Editing a helical minibinder against a DUF937 domain-containing protein

The target is a DUF937 domain-containing protein, possibly just one domain of it. Its site is a mostly helical surface where methionines and leucines lie among asparagines and serines.

Target sequence: MNLEALLGLLQGQDLGQLAEQVGGNEGQVKNGVMAALPAMLTALSKNTGTEKGAQELNNALETKHDGSILNNLSGYLSNPDLKDGAGILNHLFGSQTSNVANAVSQSSGLDSNGSMKMLQMLAPVLMGMLGQQKKQNNLDAEGIGNLTSMLASNFGSEAGASGIMEAVTNLLDANKDGNVMDDIMGMVGKLFGGSK

The starting minibinder, 91 residues long: SKLIILAKIIKNIQKMIRLLLENGEIGLGLKLFKHVKLIMKGKFTVEDGEKTIELAKGTVKYAKENYPNGEEYEKTYKEIKKAVEEFKKAN

Each effect below reflects how a structure prediction model scores the interface, so both structures and outcomes are computed, not measured.

The binder meets the target with its first two helices. Every trial is made on, and compared with, the best design so far, called the current lead.

1. L3M+K37S, in helices 1 and 2, scores about level with the starting design and is not kept. Binder residue 3 trades target Met187 for Asp183 and Ile184, while residue 37 only grazes target Asn146 as either lysine or serine. The pose shifts and binder Arg18 loses its hydrogen bond to target Ser157, with no evident net cost.

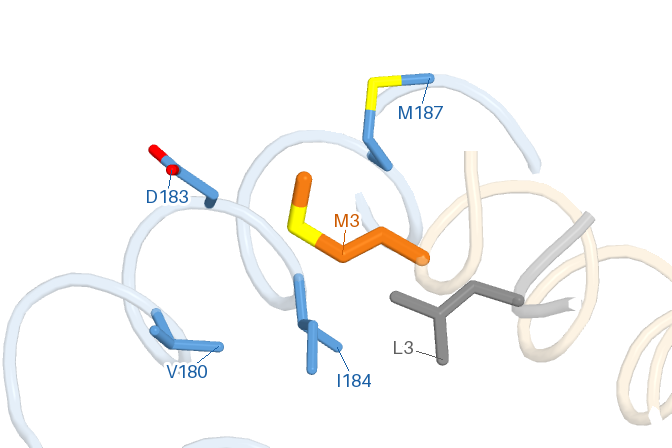
L3M near target Val180, Asp183, Ile184 and Met187, with the old side chain gray, the new one orange and target residues blue. In every panel, a dashed line is a polar contact in that particular model; only those that persist from model to model count as bonds in the text.

2. With L21H, in helix 1, predicted affinity falls. Binder Leu21 rests against target Met1, Met150 and Asn154 and shares a backbone hydrogen bond with that Met1. The histidine variant cannot be placed reliably, but a polar ring plausibly suits two methionines less well than leucine does.

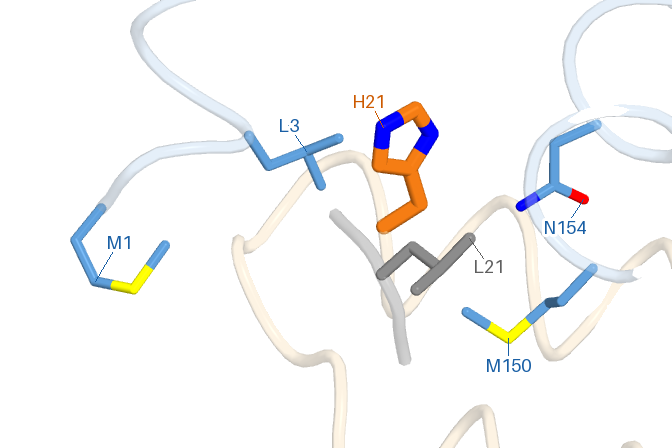
L21H beside target Met1, Met150 and Asn154.

3. G29I, in helix 2, scores far below the current lead. Binder Gly29 just brushes target Met150, and the variant yields no dependable binding arrangement. There may simply be no room for a branched side chain where glycine has only a hydrogen.

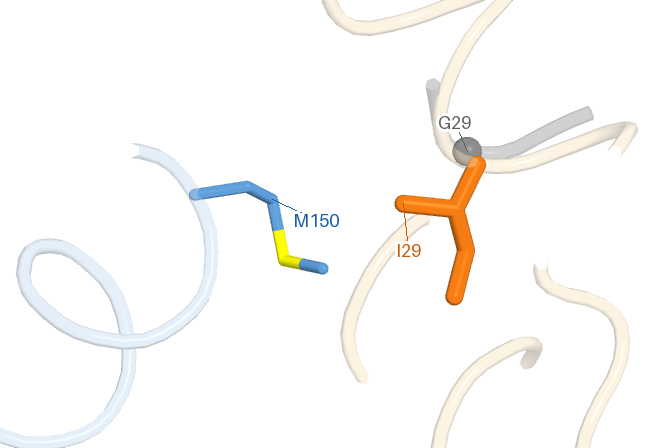
G29I beside target Met150.

4. The helix 1 pair I4Y+L21F is disfavored by the calculation. Binder Ile4 has only glancing contact with target Met187 and Leu191, whereas binder Leu21 sits against target Met1, Met150 and Asn154. Aromatic bulk may fit poorly, but the variant's placement is uncertain and neither edit can be blamed alone.

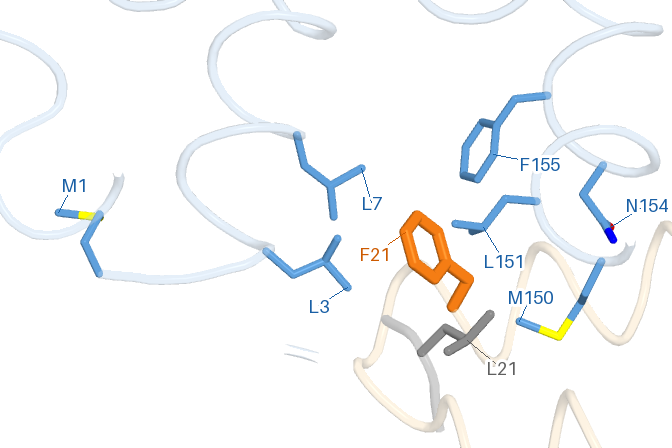
L21F among target residues including Met1, Met150, Leu151 and Asn154.

5. Predicted affinity is lower for F33A+M40S, both in helix 2. In the current lead, binder Phe33 covers target Asn146, Ser149 and Met150, and binder Met40 meets target Met181 and Met185. No trustworthy pose emerges for the variant. Shrinking both side chains probably sacrifices buried surface, though their shares cannot be separated.

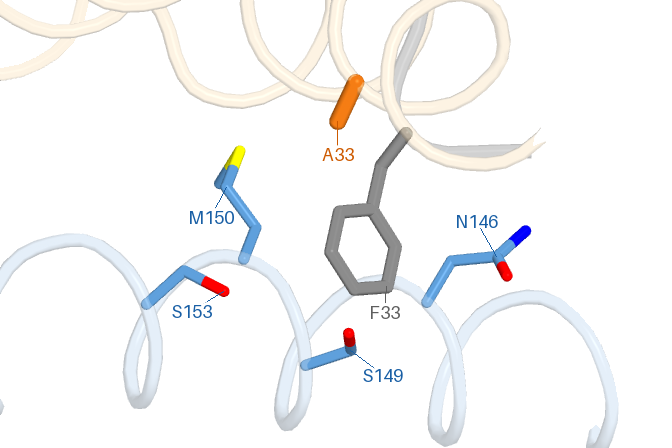
F33A with target Asn146, Ser149, Met150 and Ser153.

6. G27K, in helix 2, makes predicted affinity rise sharply, and the variant becomes the current lead. Glycine offers target Asn137 only a backbone hydrogen bond, while lysine lies against that residue and bonds to its backbone. In binder helix 1, Gln14 gains hydrogen bonds to target Ser153 and Asn154, and Arg18 gains a salt bridge with target Glu158, although Leu21 leaves target Met150 and Asn154. The benefit may therefore extend well beyond the lysine's own contact.

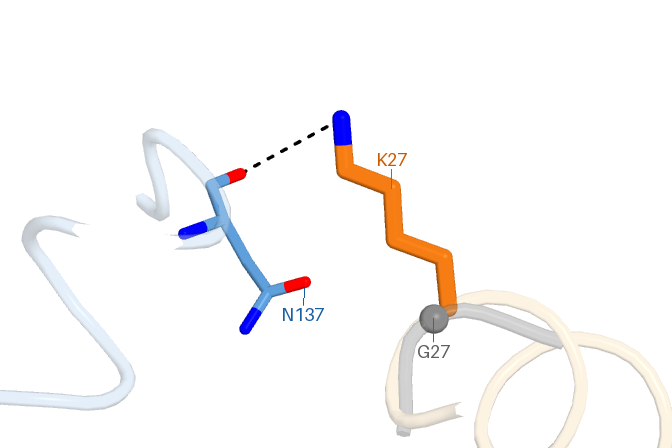
G27K beside target Asn137.

7. I17Y, in helix 1, is strongly disfavored by the calculation. Tyrosine keeps isoleucine's contact with target Met150 and adds a hydrogen bond to target Ser153. However, binder Gln14 loses its bonds to target Ser153 and Asn154, and binder Arg18 loses its bond to the Asn154 backbone. The large ring seems to win one interaction at its neighbors' expense.

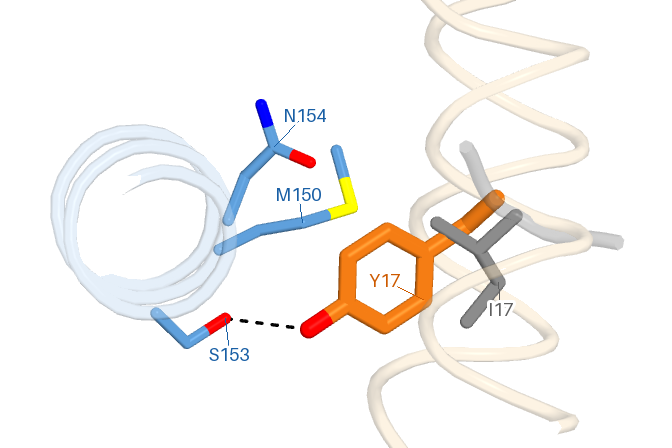
I17Y with target Met150, Ser153 and Asn154.

8. E25D, in the loop between helices 1 and 2, scores below the current lead. Neither acid touches the target consistently, so direct contacts do not explain this. Binder Gln14 and Phe33 lose contacts with target Ser153, and binder Lys27 loses its bond to target Asn137, suggesting that the loop influences how both helices sit.

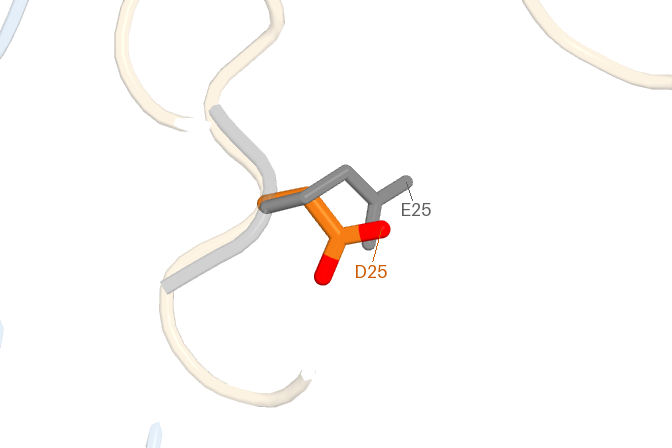
E25D, with no target residue close enough to be drawn.

9. Predicted affinity falls with K37N, in helix 2. Binder Lys37 now hydrogen bonds to target Asn146, which the shorter asparagine hardly reaches. Losing that bond is the likely cost, and it fits trial 1, where serine replaces a lysine that has no such bond to lose.

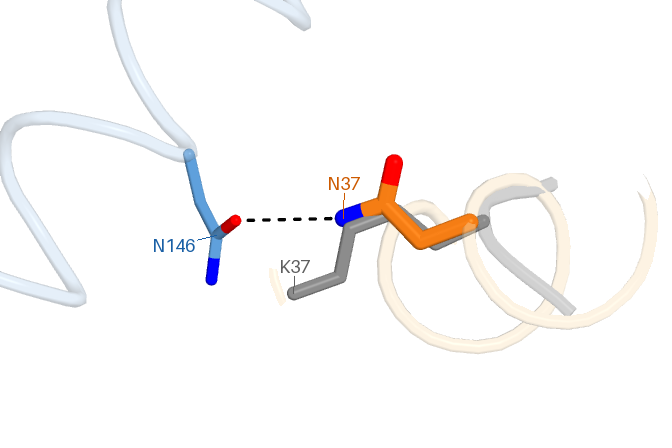
K37N beside target Asn146.

10. For A7L, in helix 1, predicted affinity is lower. Alanine sits against target Met187, whereas leucine meets target Met165 and Val168, and binder Ile10 loses target Ile184 and Val188. The larger side chain appears to disrupt an existing hydrophobic fit.

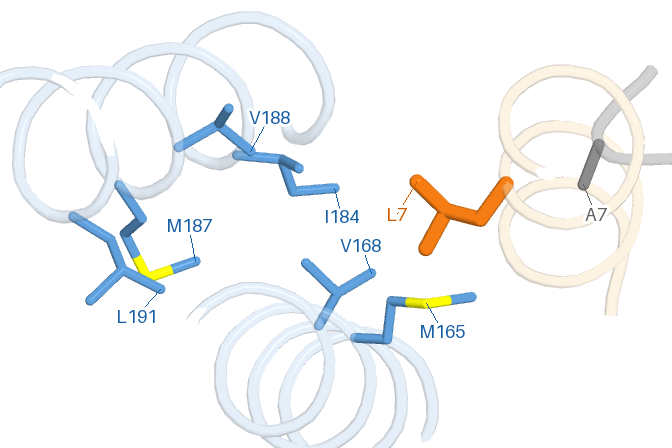
A7L among target residues including Met165, Val168, Ile184 and Met187.

11. K27D+F33H, both in helix 2, scores below the current lead. Binder Asp27 retains little contact with target Asn137 and loses lysine's bond to its backbone, as expected of a carboxylate that cannot donate one. Binder His33 stays against target Ser149 and Met150 and hydrogen bonds to both. Helix 1 also loses contacts with target Met187, Val188 and Phe192. This trial alone cannot say which edit is responsible.

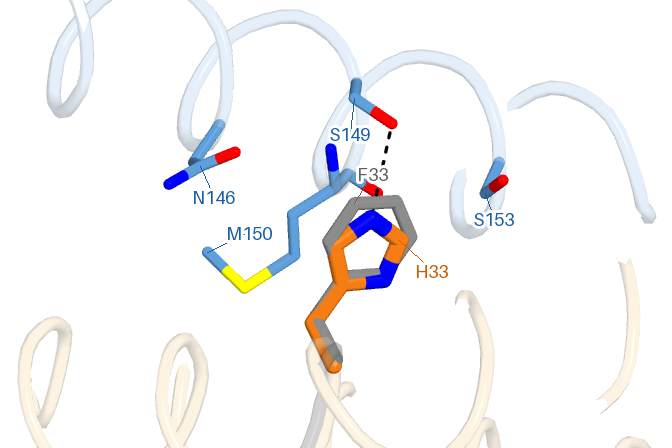
The F33H edit of the pair, with target Asn146, Ser149, Met150 and Ser153.

12. With I26Y, early in helix 2, predicted affinity falls steeply. Isoleucine nestles against target Gln133 and Asn137. Tyrosine keeps the former, leaves the latter and reaches target Leu147 and Met1, bonding to the Met1 backbone. Meanwhile, binder Gln14 and Arg18 lose hydrogen bonds to target Ser153 and Asn154, so the added bulk probably unsettles helix 1.

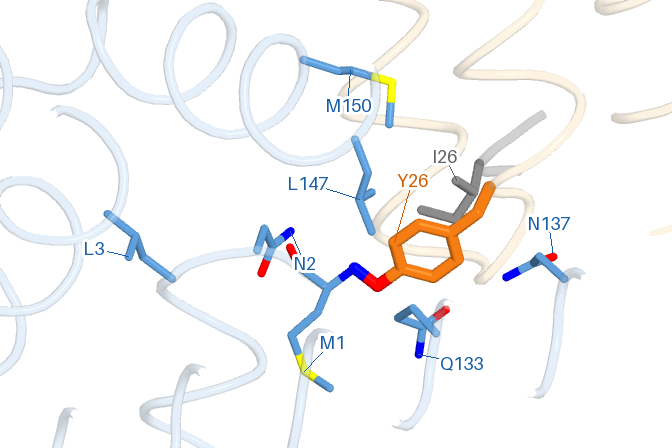
I26Y among target residues including Met1, Gln133, Asn137 and Leu147.

13. F33H on its own scores above the current lead and is carried forward. Histidine gives up phenylalanine's contact with target Ser153 but still covers target Ser149 and Met150, adding hydrogen bonds to that serine and to the methionine's backbone. A ring with polar atoms seems well matched to this partly polar patch. The result also points to K27D as the liability in trial 11.

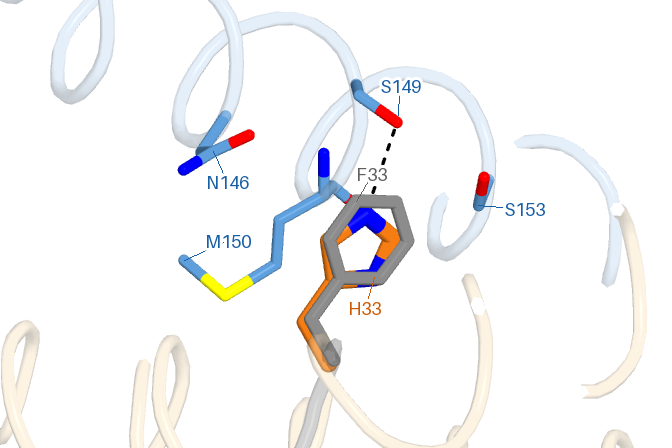
F33H with target Asn146, Ser149, Met150 and Ser153.

14. E22K+G24N, in helix 1 and the following loop, is favored by the calculation, and both edits are kept. Binder residue 22 only skims target Glu4 before and after, while binder Asn24 forms a hydrogen bond to target Gln133 where glycine has no lasting contact. The pose shifts, so that binder Gln14 and Ile17 settle against target Asn154, and binder Leu30 against target Leu139. Binder Gln14 loses hydrogen bonds, and Arg18 its salt bridge with target Glu158. The pair alone does not show which edit matters.

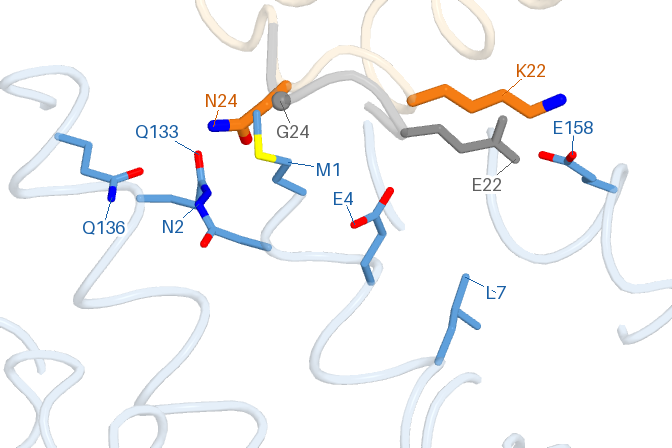
E22K+G24N with target residues including Glu4, Gln133 and Gln136.

15. Predicted affinity is much lower with I17R, in helix 1. Like tyrosine earlier, arginine keeps target Met150 and bonds to target Ser153. Yet binder positions 14, 17 and 18 all stop resting on target Asn154, and binder Leu21 moves from target Leu151 to Met150 and Asn154. Both replacements suggest that a compact hydrophobic residue here lets its neighbors stay seated.

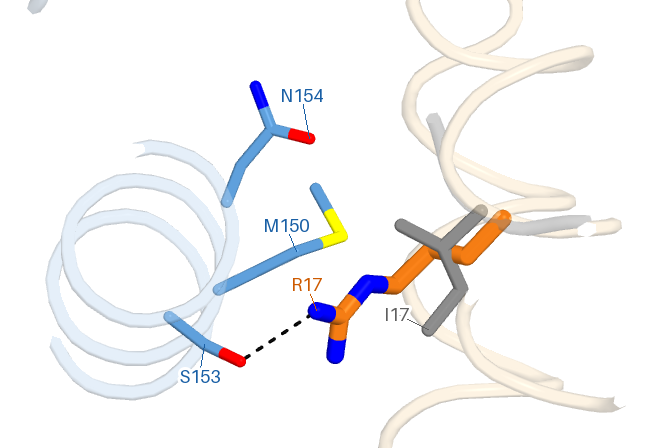
I17R with target Met150, Ser153 and Asn154.

16. N24G, which restores the loop glycine while retaining binder Lys22, scores below the current lead. The hydrogen bond to target Gln133 disappears, as does the one from binder Arg18 to target Ser157. This isolates a contribution from Asn24, probably through its bond, and leaves the value of Lys22 unsettled.

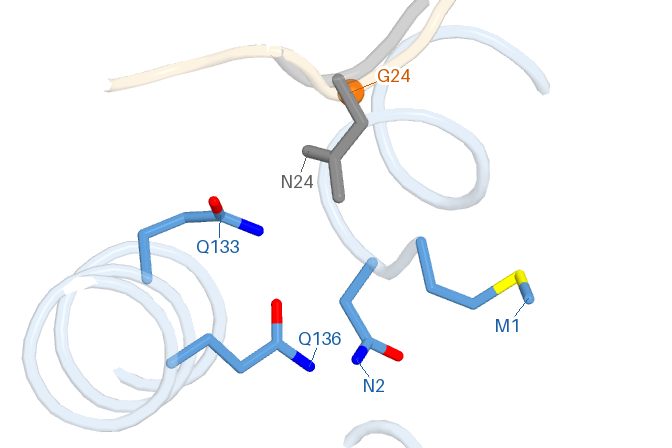
N24G with target Met1, Asn2, Gln133 and Gln136.

17. The calculation strongly disfavors H33S, in helix 2. Serine still touches target Met150 but loses histidine's hydrogen bonds and its contact with target Ser149. Binder Ile17 also leaves target Asn154, and new helix 1 contacts with target Ile184 and Met187 do not compensate. Polarity apparently is not enough without the ring's size and reach.

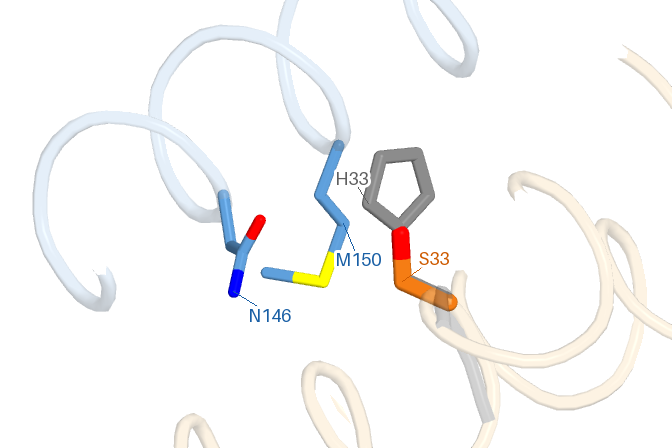
H33S with target Asn146 and Met150, the old binder laid onto the new pose.

The best design overall comes from trial 14. It carries E22K+G24N+G27K+F33H, its predicted affinity is far higher than the starting design's, and its interface is modelled with confidence.

Final sequence: SKLIILAKIIKNIQKMIRLLLKNNEIKLGLKLHKHVKLIMKGKFTVEDGEKTIELAKGTVKYAKENYPNGEEYEKTYKEIKKAVEEFKKAN

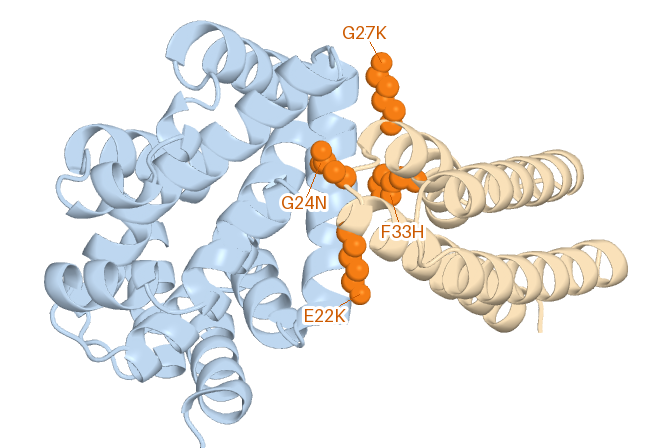
The whole final complex, with the target pale blue, the binder pale orange and side chains that differ from the start as orange spheres.

For this target, the predictions favor a compact hydrophobic center bordered by hydrogen bonding groups. At the center, binder Ile17 and Leu30 lie against target Met150, binder Leu21 meets target Leu151, and binder Ile26 rests on target Gln133 and Asn137. Beside them, binder Gln14 and Arg18 cover target Asn154, with the arginine bonding to target Ser157. Positions 14, 18 and 30 are never edited, so their roles are inferred from contacts.

Around that center, the predictions favor polar side chains with enough reach: asparagine at binder position 24 for target Gln133, lysine at 27 for target Asn137, histidine at 33 for target Ser149 and Met150, and lysine at 37 for target Asn146. They disfavor added bulk at binder positions 7, 17, 26 and 29, histidine at 21, shorter side chains at 24, 25, 33 and 37, and probably an acid at 27. They also weigh against gaining a new hydrogen bond at the price of helix 1's contacts around target Asn154.